Researcher: Our target is a DUF6318 family protein from Brachybacterium paraconglomeratum, and this may be only one domain of it. Target sequence: MTTPPPSIDISGSSDGGGDDGAASDGGGDGASPNAAPAVPAPDPADYPGMDENTEEGAQQFTRYFFALMIWGYETGDSSIIEELYLDTCSVCEANVESMRKYDELGVAWTPVEVDDAVLETMESDSSEYQRMVHYEATVSEHDEPQLDGSEPVAMPSTHYKLQLGINWEDGAWVVGGAALEVDTAS
The starting binder is an 89-residue minibinder. Starting sequence: LSLFLGGIRLGEPKNEAELKFQVDVLIYIIKKNVKDPELAEKVAELLREILEDPNMTEEELLEKIKERGIDVSNPQIREALKYVFEVSR

The predicted pose of the binder on its target:
């Protein structure tokens, strides 16, 4: 049984999310019902200290940021994460473009659980970032949509590695850079 | 051109800020995977020197490796040094 690669974008390349102007964009109205969301947004209270300019706060913010990325694939809702990164973060932008595509098509992952594995501060002597964090988490098995309309793909438990470069600006963390990798073998 | 090292993938940097970020990621990988902490620190220092000196020649790099006793038989060390040298030119 071959496991296809997950939809999450590790390369930071635009994969055509800014498709040509042929889209009569109908306004993906079906993706945002007026009822309470089926998957609640990550709650800042689950990330204690993320609103503080400390080593631990940077670590908690990194967990929160990853949770927002996952939530974007579960819902198509990139509205929170869009406000947290600069255009220098191409990995961030590529994933937001994918979330917007999910929203446009009315598709999403089935809900997942995120379990932390590694959370460590990195040296940031070469970068311009005040803090760098290495984070690893396991995302539970789930189904992912295929953008061509084929049957959803069952994904096994998936291990992610994320490095963020972040600065504390005006009382909040801002992501300037990211590296992301995924391993479906576990 | 991308680099896959220590379970982490780095694509060709688009600008100087991204390259600096990648060097810190590579230093993290080296310090986690190279068991000799003195060797890991020597590699980290050389990676930063390559970044800071865009005019360093390949001959100068090889001389520094030899003078500092950096063991490049470890592919993680060799590939990290090569990558940063190539992308920072």
């Amino acid at each position: 049984m071959t496991t296809p690669p997950p939809s999450i974008d590790i390369s930071g390349s635009s994969d055509g999310g800014g498709d040509d102007g042929a889209a009569s964009d109908g306004g993906g109205d079906g993706a945002s019902p007026n009822a309470a969301p089926a998957v609640p947004a990550p709650d800042p209270a689950d990330y204690p200290g993320m609103d503080e300019n400390t080593e631990e706060g940077a670590q908690q913010f990194t967990r929160y940021f990853f949770a927002l990325m996952i939530w974007g694939y579960e819902t198509g809702d990139s509205s929170i994460i869009e406000e947290l990164y600069l255009d220098t973060c191409s990995v961030c932008e590529a994933n937001v473009e994918s979330m917007r595509k999910y929203d446009e098509l009315g598709v999403a992952w089935t809900p997942v659980e995120v379990d932390d594995a590694v959370l460590e501060t990195m040296e940031s002597d070469s970068s311009e970032y005040q803090r760098m964090v290495h984070y690893e988490a396991t995302v539970s098995e789930h189904d992912e949509p295929q953008l061509d309309g084929s049957e959803p793909v069952a994904m096994p438990s998936t291990h992610y590695k994320l490095q963020l470069g972040i600065n504390w600006e005006d009382g909040a963390w801002v992501v300037g850079g990211a590296a992301l990798e995924v391993d479906t073998a576990s | 051109l991308s680099l896959f090292l220590g379970g982490i993938r780095l694509g060709e940097p688009k600008n100087e800020a991204e390259l600096k970020f990648q060097v810190d990621v590579l230093i993290y990988i080296i310090k986690k995977n190279v068991k000799d902490p003195e060797l890991a620190e020597k590699v980290a220092e050389l990676l930063r020197e390559i970044l800071e000196d865009p005019n360093m020649t390949e001959e100068e790099l090889l001389e520094k490796i030899k003078e500092r006793g950096i063991d490049v038989s470890n592919p993680q060390i060799r590939e990290a040094l090569k990558y940063v040298f190539e992308v920072s030119r």
Where does it sit on the target?

Modeller: Mostly on a sheet and the loop beside it. The binder's helix 1 does most of the work. Its Phe21 packs among target residues Tyr129, Met132, Gln163, Leu164, Gly165, Gly177, Ala178 and Ala179. Nearby, binder Val25 packs on target Met122 and Gln163, and binder Asp24 hydrogen-bonds in the target's 125–127 loop. Binder Lys31 and Lys32 form salt bridges with target Glu123 and Glu120. On the binder's strand 2, Arg9 pairs with target Glu181. All of this, structures and outcomes alike, is computed; no experiment has checked any of it.

Researcher: Start with that strand. Classify the Arg9→Tyr variant as affinity-enhancing, affinity-reducing or neutral toward the target.

Modeller: Neutral, by prediction, so the starting design stays the current lead. Arg9 gives up its salt bridge with target Glu181, and Tyr9 instead packs on target Ile10 and Ser11. The new packing may roughly make up for the lost charge pair.

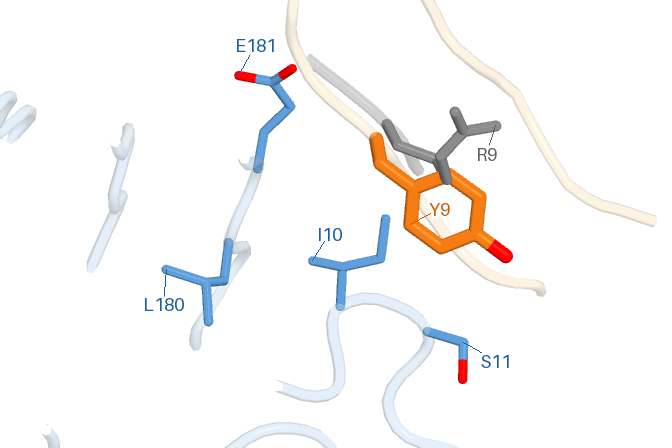
Arg9→Tyr on the binder, old side chain gray and new one orange, with target residues Ile10, Ser11, Leu180 and Glu181 in blue. Each close-up shows one of several predicted models, with close polar atoms joined by dashes; only those that persist from model to model count as bonds in the text.

Researcher: Now helix 1. Does Val25→His cost us anything in binding to the target?

Modeller: Yes, a large predicted loss, and the lead is unchanged. Val25 is a small, greasy side chain resting on target Met122 and Gln163. With His25 the model gives no placement it can trust, so there are no new contacts to read. A plausible reason is that a bulkier, more polar ring suits the spot beside Met122 poorly.

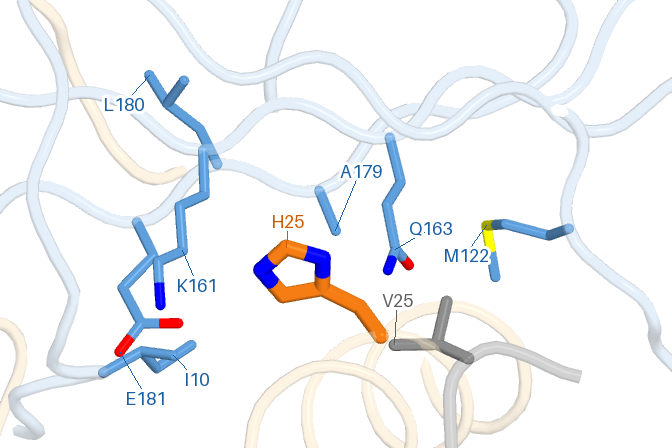
Val25→His on the binder, with target residues including Met122, Gln163 and Ala179 drawn.

Researcher: So if I introduce Leu10→Ile + Asp24→Ser, one on strand 2 and one on helix 1, does binding go down?

Modeller: Yes, it is predicted to drop a long way, and neither mutation is kept. Leu10 only grazes target Ala179, and Ile10 has no lasting contact. Asp24 has more to lose: it hydrogen-bonds to target Ser126 and Ser127 and to the backbone of residues 125–127, while Ser24 merely packs on target Met132. Binder Phe4, Val23 and Lys31 also lose packing. The shorter, uncharged serine may be part of the trouble, but the trial can't separate the two mutations.

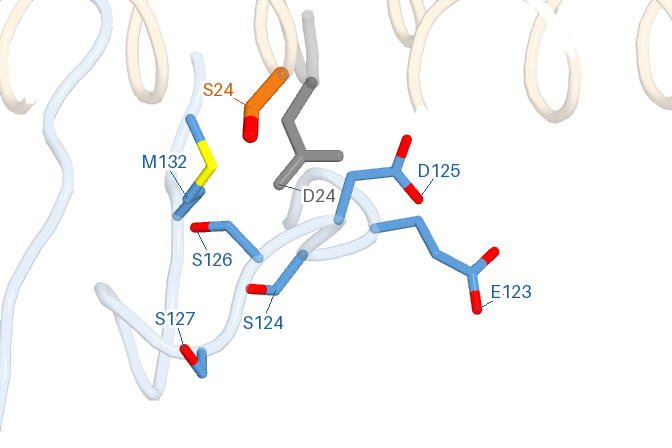
Asp24→Ser on the binder, facing target residues Glu123 to Ser127 and Met132.

Researcher: Would Lys20→Trp + Asp24→Leu, both on helix 1, strengthen how the binder grips the target?

Modeller: No, the grip is predicted to weaken, so the lead stays put. Lys20 packs on target Ser126 and forms a salt bridge with target Glu128; Trp20 finds no steady partner. Leu24 packs on target Ser126, Tyr129 and Met132 but makes none of Asp24's hydrogen bonds. Both changes trade a charged side chain for a greasy one beside a polar loop, which may be why the pair does badly. The blame can't be divided.

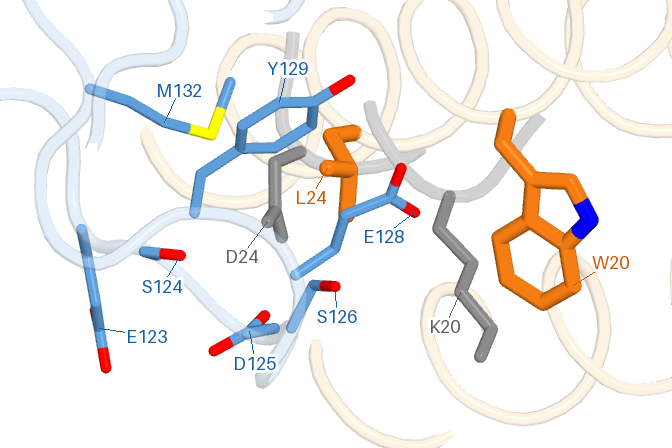
Lys20→Trp and Asp24→Leu on the binder, with target residues Glu123 to Ser126, Glu128, Tyr129 and Met132.

Researcher: Would ordering Phe4→Ser + Ile8→Leu + Glu18→Met + Asp24→Asn give me a better binder than I have now?

Modeller: No, a worse binder is predicted, and none of the four carries forward. On the strands, Ser4 loses Phe4's packing on target Glu181, and Leu8 only grazes the surface where Ile8 packed on target Gln163. On helix 1, Met18 gains packing on target Thr88 and Gly177. Asn24 keeps contact with target Ser126 and Met132 but loses Asp24's hydrogen bonds. Arg9's salt bridge with target Glu181 goes too. Asparagine is close to aspartate in size but lacks its charge, which may matter here, though four mutations came at once.

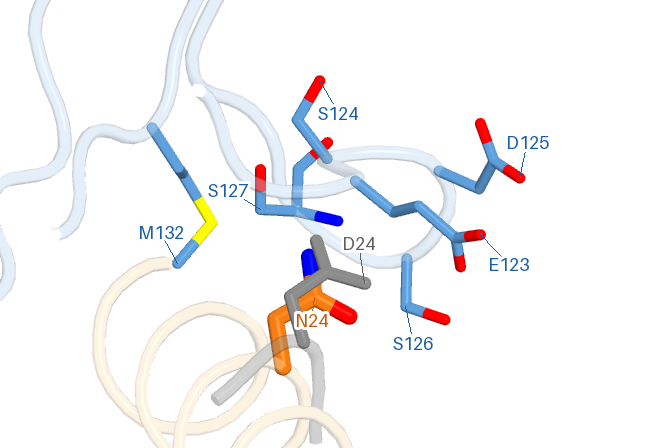
Asp24→Asn on the binder, with target residues Glu123 to Ser127 and Met132.

Researcher: Classify the Ala17→Asn + Tyr28→Trp + Leu62→Glu + Gln76→Met variant: affinity-enhancing, affinity-reducing or neutral?

Modeller: Affinity-enhancing, by prediction. All four mutations enter the current lead. On helix 1, Asn17 packs on target Thr88, where Ala17 had no steady contact. Tyr28 had a hydrogen bond to target Glu120 and packing on Met122 and His134; Trp28 drops that bond but packs on all three and on target Glu123. Its larger aromatic surface may help. Positions 62 and 76, on helices 3 and 4, have no steady target contact before or after. No single mutation can claim the gain.

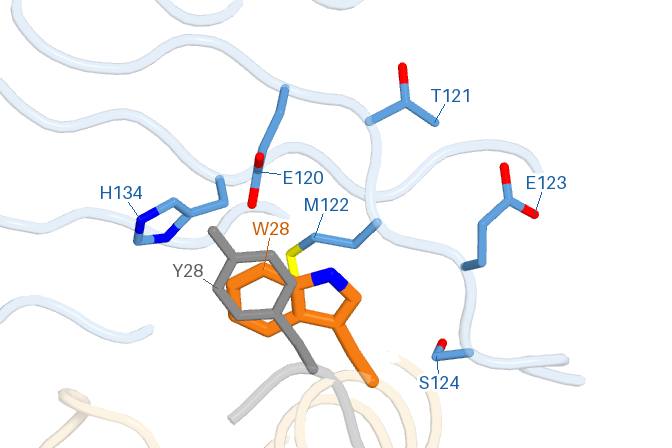
Tyr28→Trp on the binder, with target residues Glu120 to Ser124 and His134.

Researcher: Does Leu19→Ala + Leu51→Val, on helices 1 and 2, cost us anything in binding?

Modeller: No, binding is predicted to improve, and both mutations join the lead. The contacts don't say why: neither position steadily touches the target before or after, and no other contact is seen to change. Both side chains get smaller, but the benefit remains unexplained.

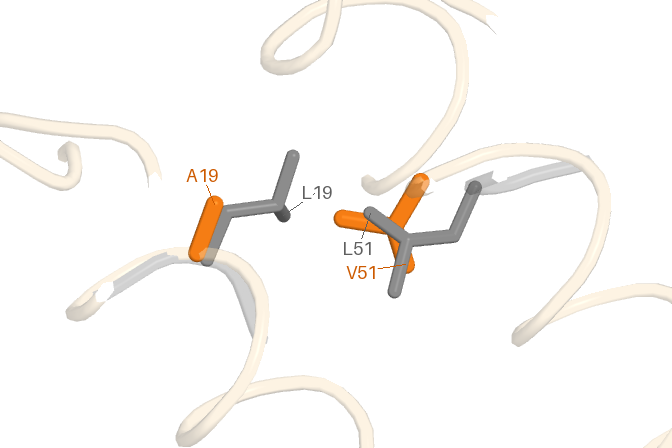
Leu19→Ala and Leu51→Val on the binder, where no target residue is close enough to be drawn.

Researcher: So if I introduce Ile8→Phe + Asn17→Tyr, does binding go down?

Modeller: No, it is predicted to hold steady, which leaves the lead as it was. In this lead Ile8 only brushes the target; Phe8 packs on target His134 and Lys161. Tyr17 stays on target Thr88, as Asn17 did. Elsewhere, binder Lys32 loses its salt bridge with target Glu120, Asp24 its packing on Ser126, and Ile27 its packing on Ser124. The added aromatic contact may be offset by those losses.

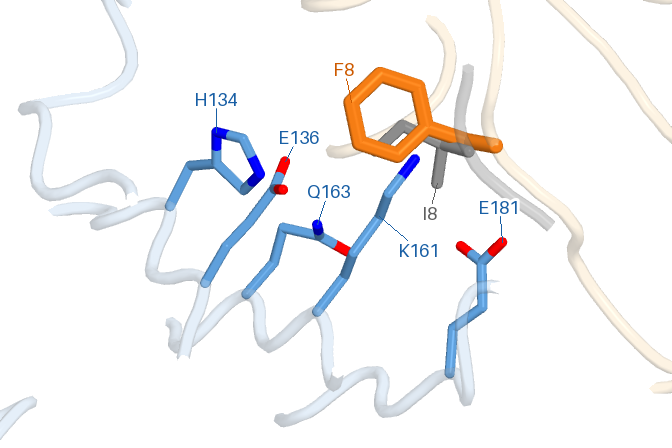
Ile8→Phe on the binder, with target residues His134, Glu136, Lys161, Gln163 and Glu181.

Researcher: Would Arg9→Asp + Leu10→Phe + Lys14→Tyr + Glu18→Asp strengthen the grip?

Modeller: No, predicted binding stays roughly where it was, and the lead is kept. Asp9 still hydrogen-bonds through its backbone to target Glu181, but now sets like charges close together. Phe10 has no steady contact. In the loop, Lys14 packed on target Ser13; Tyr14 packs there and on Ser90, Val91 and Ala94, and hydrogen-bonds to Ser13's backbone. Asp18, like Glu18, only grazes the target. Tyr14's wider contact may balance the repulsion at position 9.

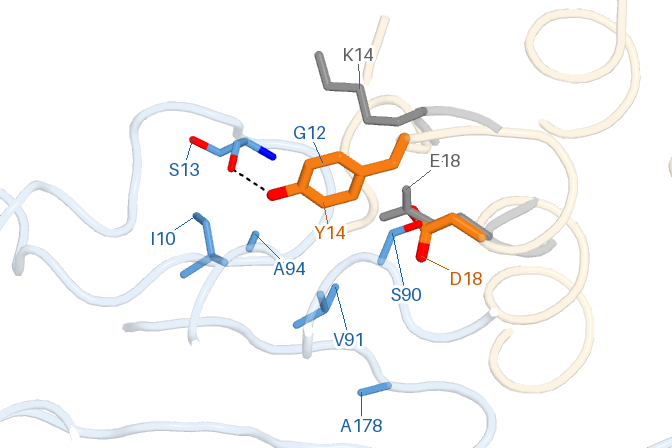
Lys14→Tyr and Glu18→Asp on the binder, with target residues including Ser13, Ser90, Val91 and Ala94.

Researcher: Position 10 again, alone this time. Would ordering Leu10→Thr give me a better binder than I have now?

Modeller: No, a worse one is predicted, and Leu10 stays. Thr10 does gain hydrogen bonds with the backbone of target Leu180, where Leu10 only grazed Ala179. But the whole pose shifts. Binder Gly7 loses its backbone hydrogen bond to target Lys161, and Arg9 loses both its backbone bond to Glu181 and its packing there. The new bonds seemingly don't repay what the shift costs.

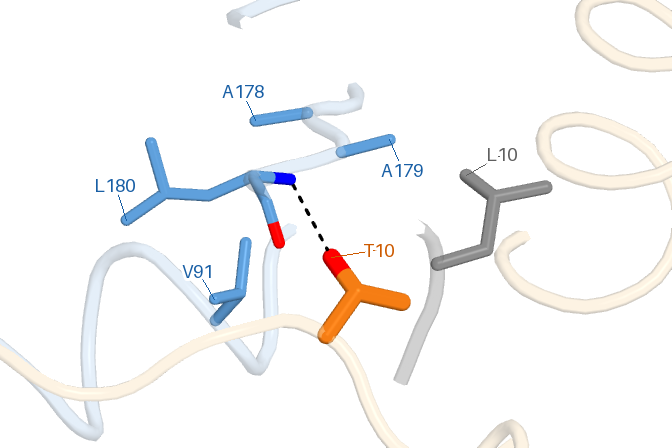
Leu10→Thr, with the old binder laid onto the new pose and target residues Val91, Ala178, Ala179 and Leu180 drawn.

Researcher: Classify the Asn17→Gln variant for me: enhancing, reducing or neutral?

Modeller: Affinity-reducing, by prediction, so Asn17 remains. Gln17 still packs on target Thr88, and binder Ile8 even gains packing on target Gln163. What disappears is a hydrogen bond from neighboring binder Asn15 to target Ser90. Glutamine has the same chemistry as asparagine on a longer chain, so the extra length may disturb this edge of the interface.

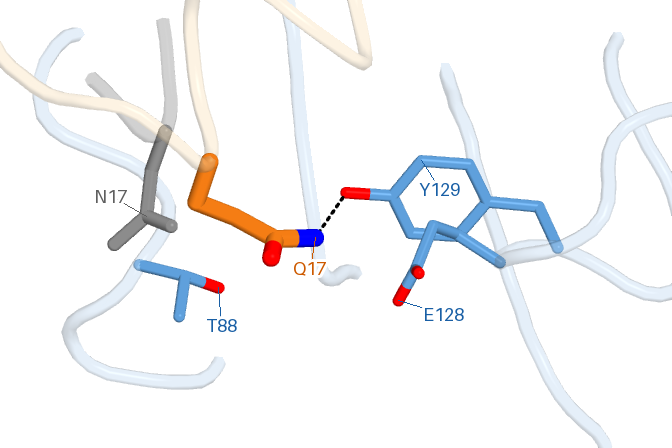
Asn17→Gln on the binder, with target residues Thr88, Glu128 and Tyr129.

Researcher: Does Glu18→Lys + Phe21→Tyr + Trp28→Tyr + Leu81→Ile cost us anything?

Modeller: Yes, a large predicted loss, and the lead is unchanged. The model has no reliable placement for this variant, so its new contacts can't be described. In the lead, Phe21 is buried against target residues from Tyr129 to Ala179, Trp28 packs on Met122, Glu123 and His134, Glu18 grazes the target, and Leu81 on helix 4 doesn't reach it. Adding a polar hydroxyl at Phe21's greasy site is one possible cause among four mutations.

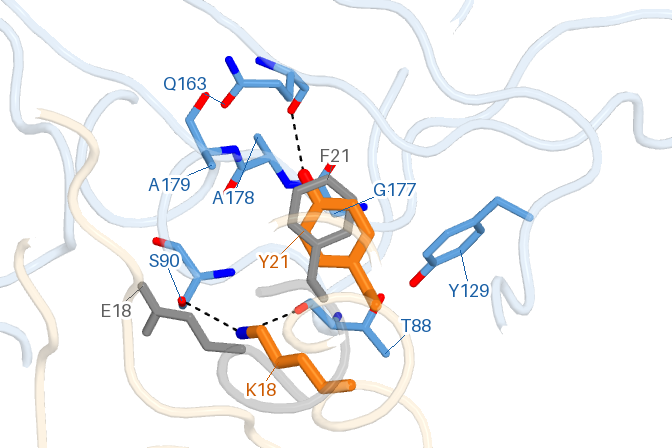
Glu18→Lys and Phe21→Tyr on the binder, with target residues including Thr88, Ser90, Tyr129 and Ala178.

Researcher: So if I introduce Gly11→Glu on strand 2, does binding go down?

Modeller: No, it is predicted to go up, and Glu11 enters the current lead. As the only mutation, it owns the gain. Yet neither Gly11 nor Glu11 has a steady target contact, and no other contact is seen to change, so the interface offers no explanation.

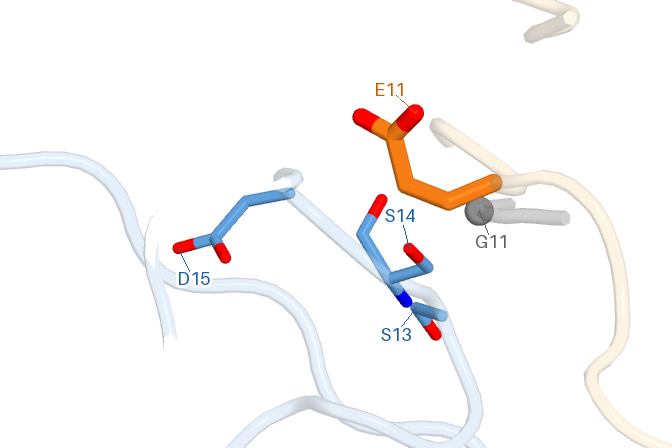
Gly11→Glu on the binder, with target residues Ser13, Ser14 and Asp15 nearby.

Researcher: Would Phe21→Tyr + Trp28→Tyr, just those two, strengthen the grip?

Modeller: No, it is predicted to weaken greatly, so Phe21 and Trp28 stay. Tyr21 keeps target Tyr129, Met132 and Ala179 and bonds to the backbone of Gln163 and Ala179, but loses packing on Leu164, Gly165, Gly177 and Ala178. Tyr28 regains the hydrogen bond to target Glu120 but no longer packs on Glu123. The pose shifts, and Arg9 loses its contacts with target Glu181. A polar group in a largely greasy pocket may be the problem. This pair is enough for a large loss without the other two mutations tried alongside it earlier, though the two aren't separated from each other.

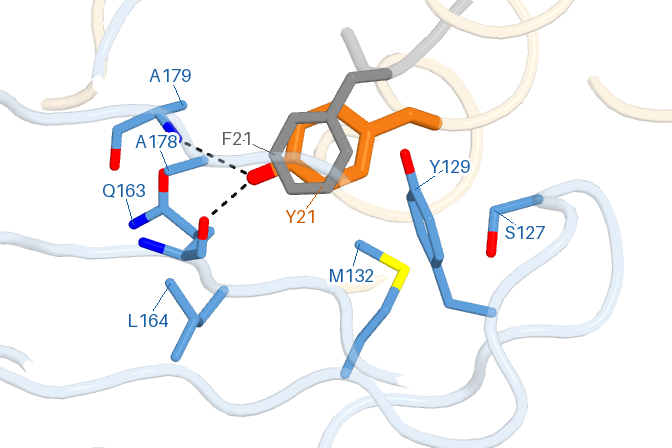
Phe21→Tyr on the binder, with target residues including Tyr129, Met132, Gln163, Leu164 and Ala179.

Researcher: Would ordering Arg9→Ala + Glu11→Asp + Phe21→Leu + Lys31→Asn give me a better binder?

Modeller: No, a far worse binder is predicted, and none of the four is adopted. Ala9 keeps the backbone bond to target Glu181 and some packing, and Asp11 touches nothing steadily, like Glu11. Leu21 holds target Tyr129, Gly177, Ala178 and Ala179 but loses Met132, Gln163, Leu164 and Gly165. Asn31 only grazes Glu123, where Lys31 had a salt bridge with target Asp125. A smaller side chain at 21 and a lost charge at 31 both fit the result, but the trial can't apportion it.

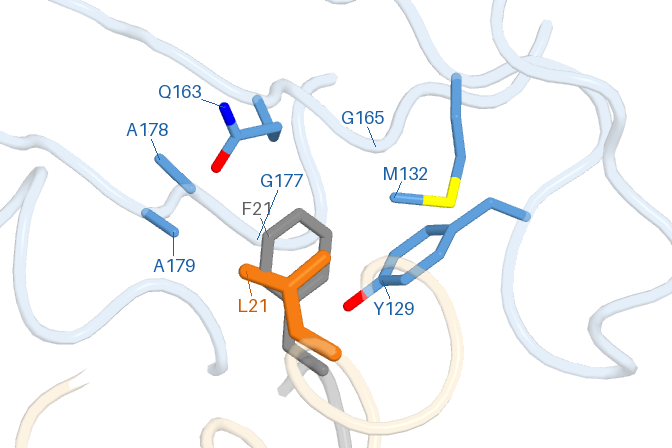
Phe21→Leu on the binder, with target residues including Tyr129, Met132, Gln163, Gly165 and Ala178.

Researcher: Which design finishes on top, then?

Modeller: The lead that took in Glu11. Relative to the start it carries Gly11→Glu, Ala17→Asn, Leu19→Ala, Tyr28→Trp, Leu51→Val, Leu62→Glu and Gln76→Met. It is predicted to bind far better than the start, with a confidently modelled interface. Final sequence: LSLFLGGIRLEEPKNENEAKFQVDVLIWIIKKNVKDPELAEKVAELLREIVEDPNMTEEELEEKIKERGIDVSNPMIREALKYVFEVSR

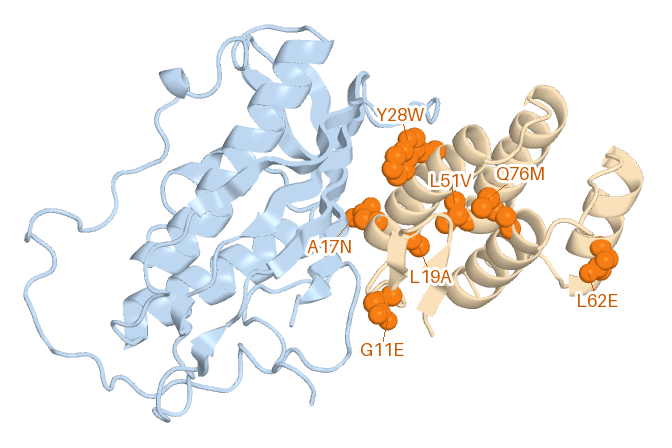
The whole final complex, target pale blue and binder pale orange, with the side chains that differ from the start shown as orange spheres.

Researcher: What does this target want from a binder?

Modeller: The predictions favor a helix that puts greasy side chains on the sheet and charged ones at its rim. Position 21 carries the center and favors phenylalanine; the tyrosine and leucine versions both fell far, though always with other mutations. Position 25 favors a small hydrophobic such as valine, and histidine alone was costly. Position 28 seems to suit tryptophan, but that too rests on grouped mutations.

Position 24 favors aspartate, which can hydrogen-bond with the 125–127 loop. Serine, leucine and asparagine all came out worse, each in company. Lysines at 31 and 32 suit the target's acidic patch of Glu120, Glu123 and Asp125, so it seems wise to keep positive charge there.

At position 17, asparagine is favored over the longer glutamine; tyrosine held level alongside Phe8. Position 9 is more forgiving: tyrosine alone changed little. Threonine at position 10 is best avoided, since it shifted the pose.

Finally, Glu11 and the Ala19 and Val51 pair helped without touching the target in any steady way. Positions outside the contact area deserve trials too, even when the contacts can't say why they matter.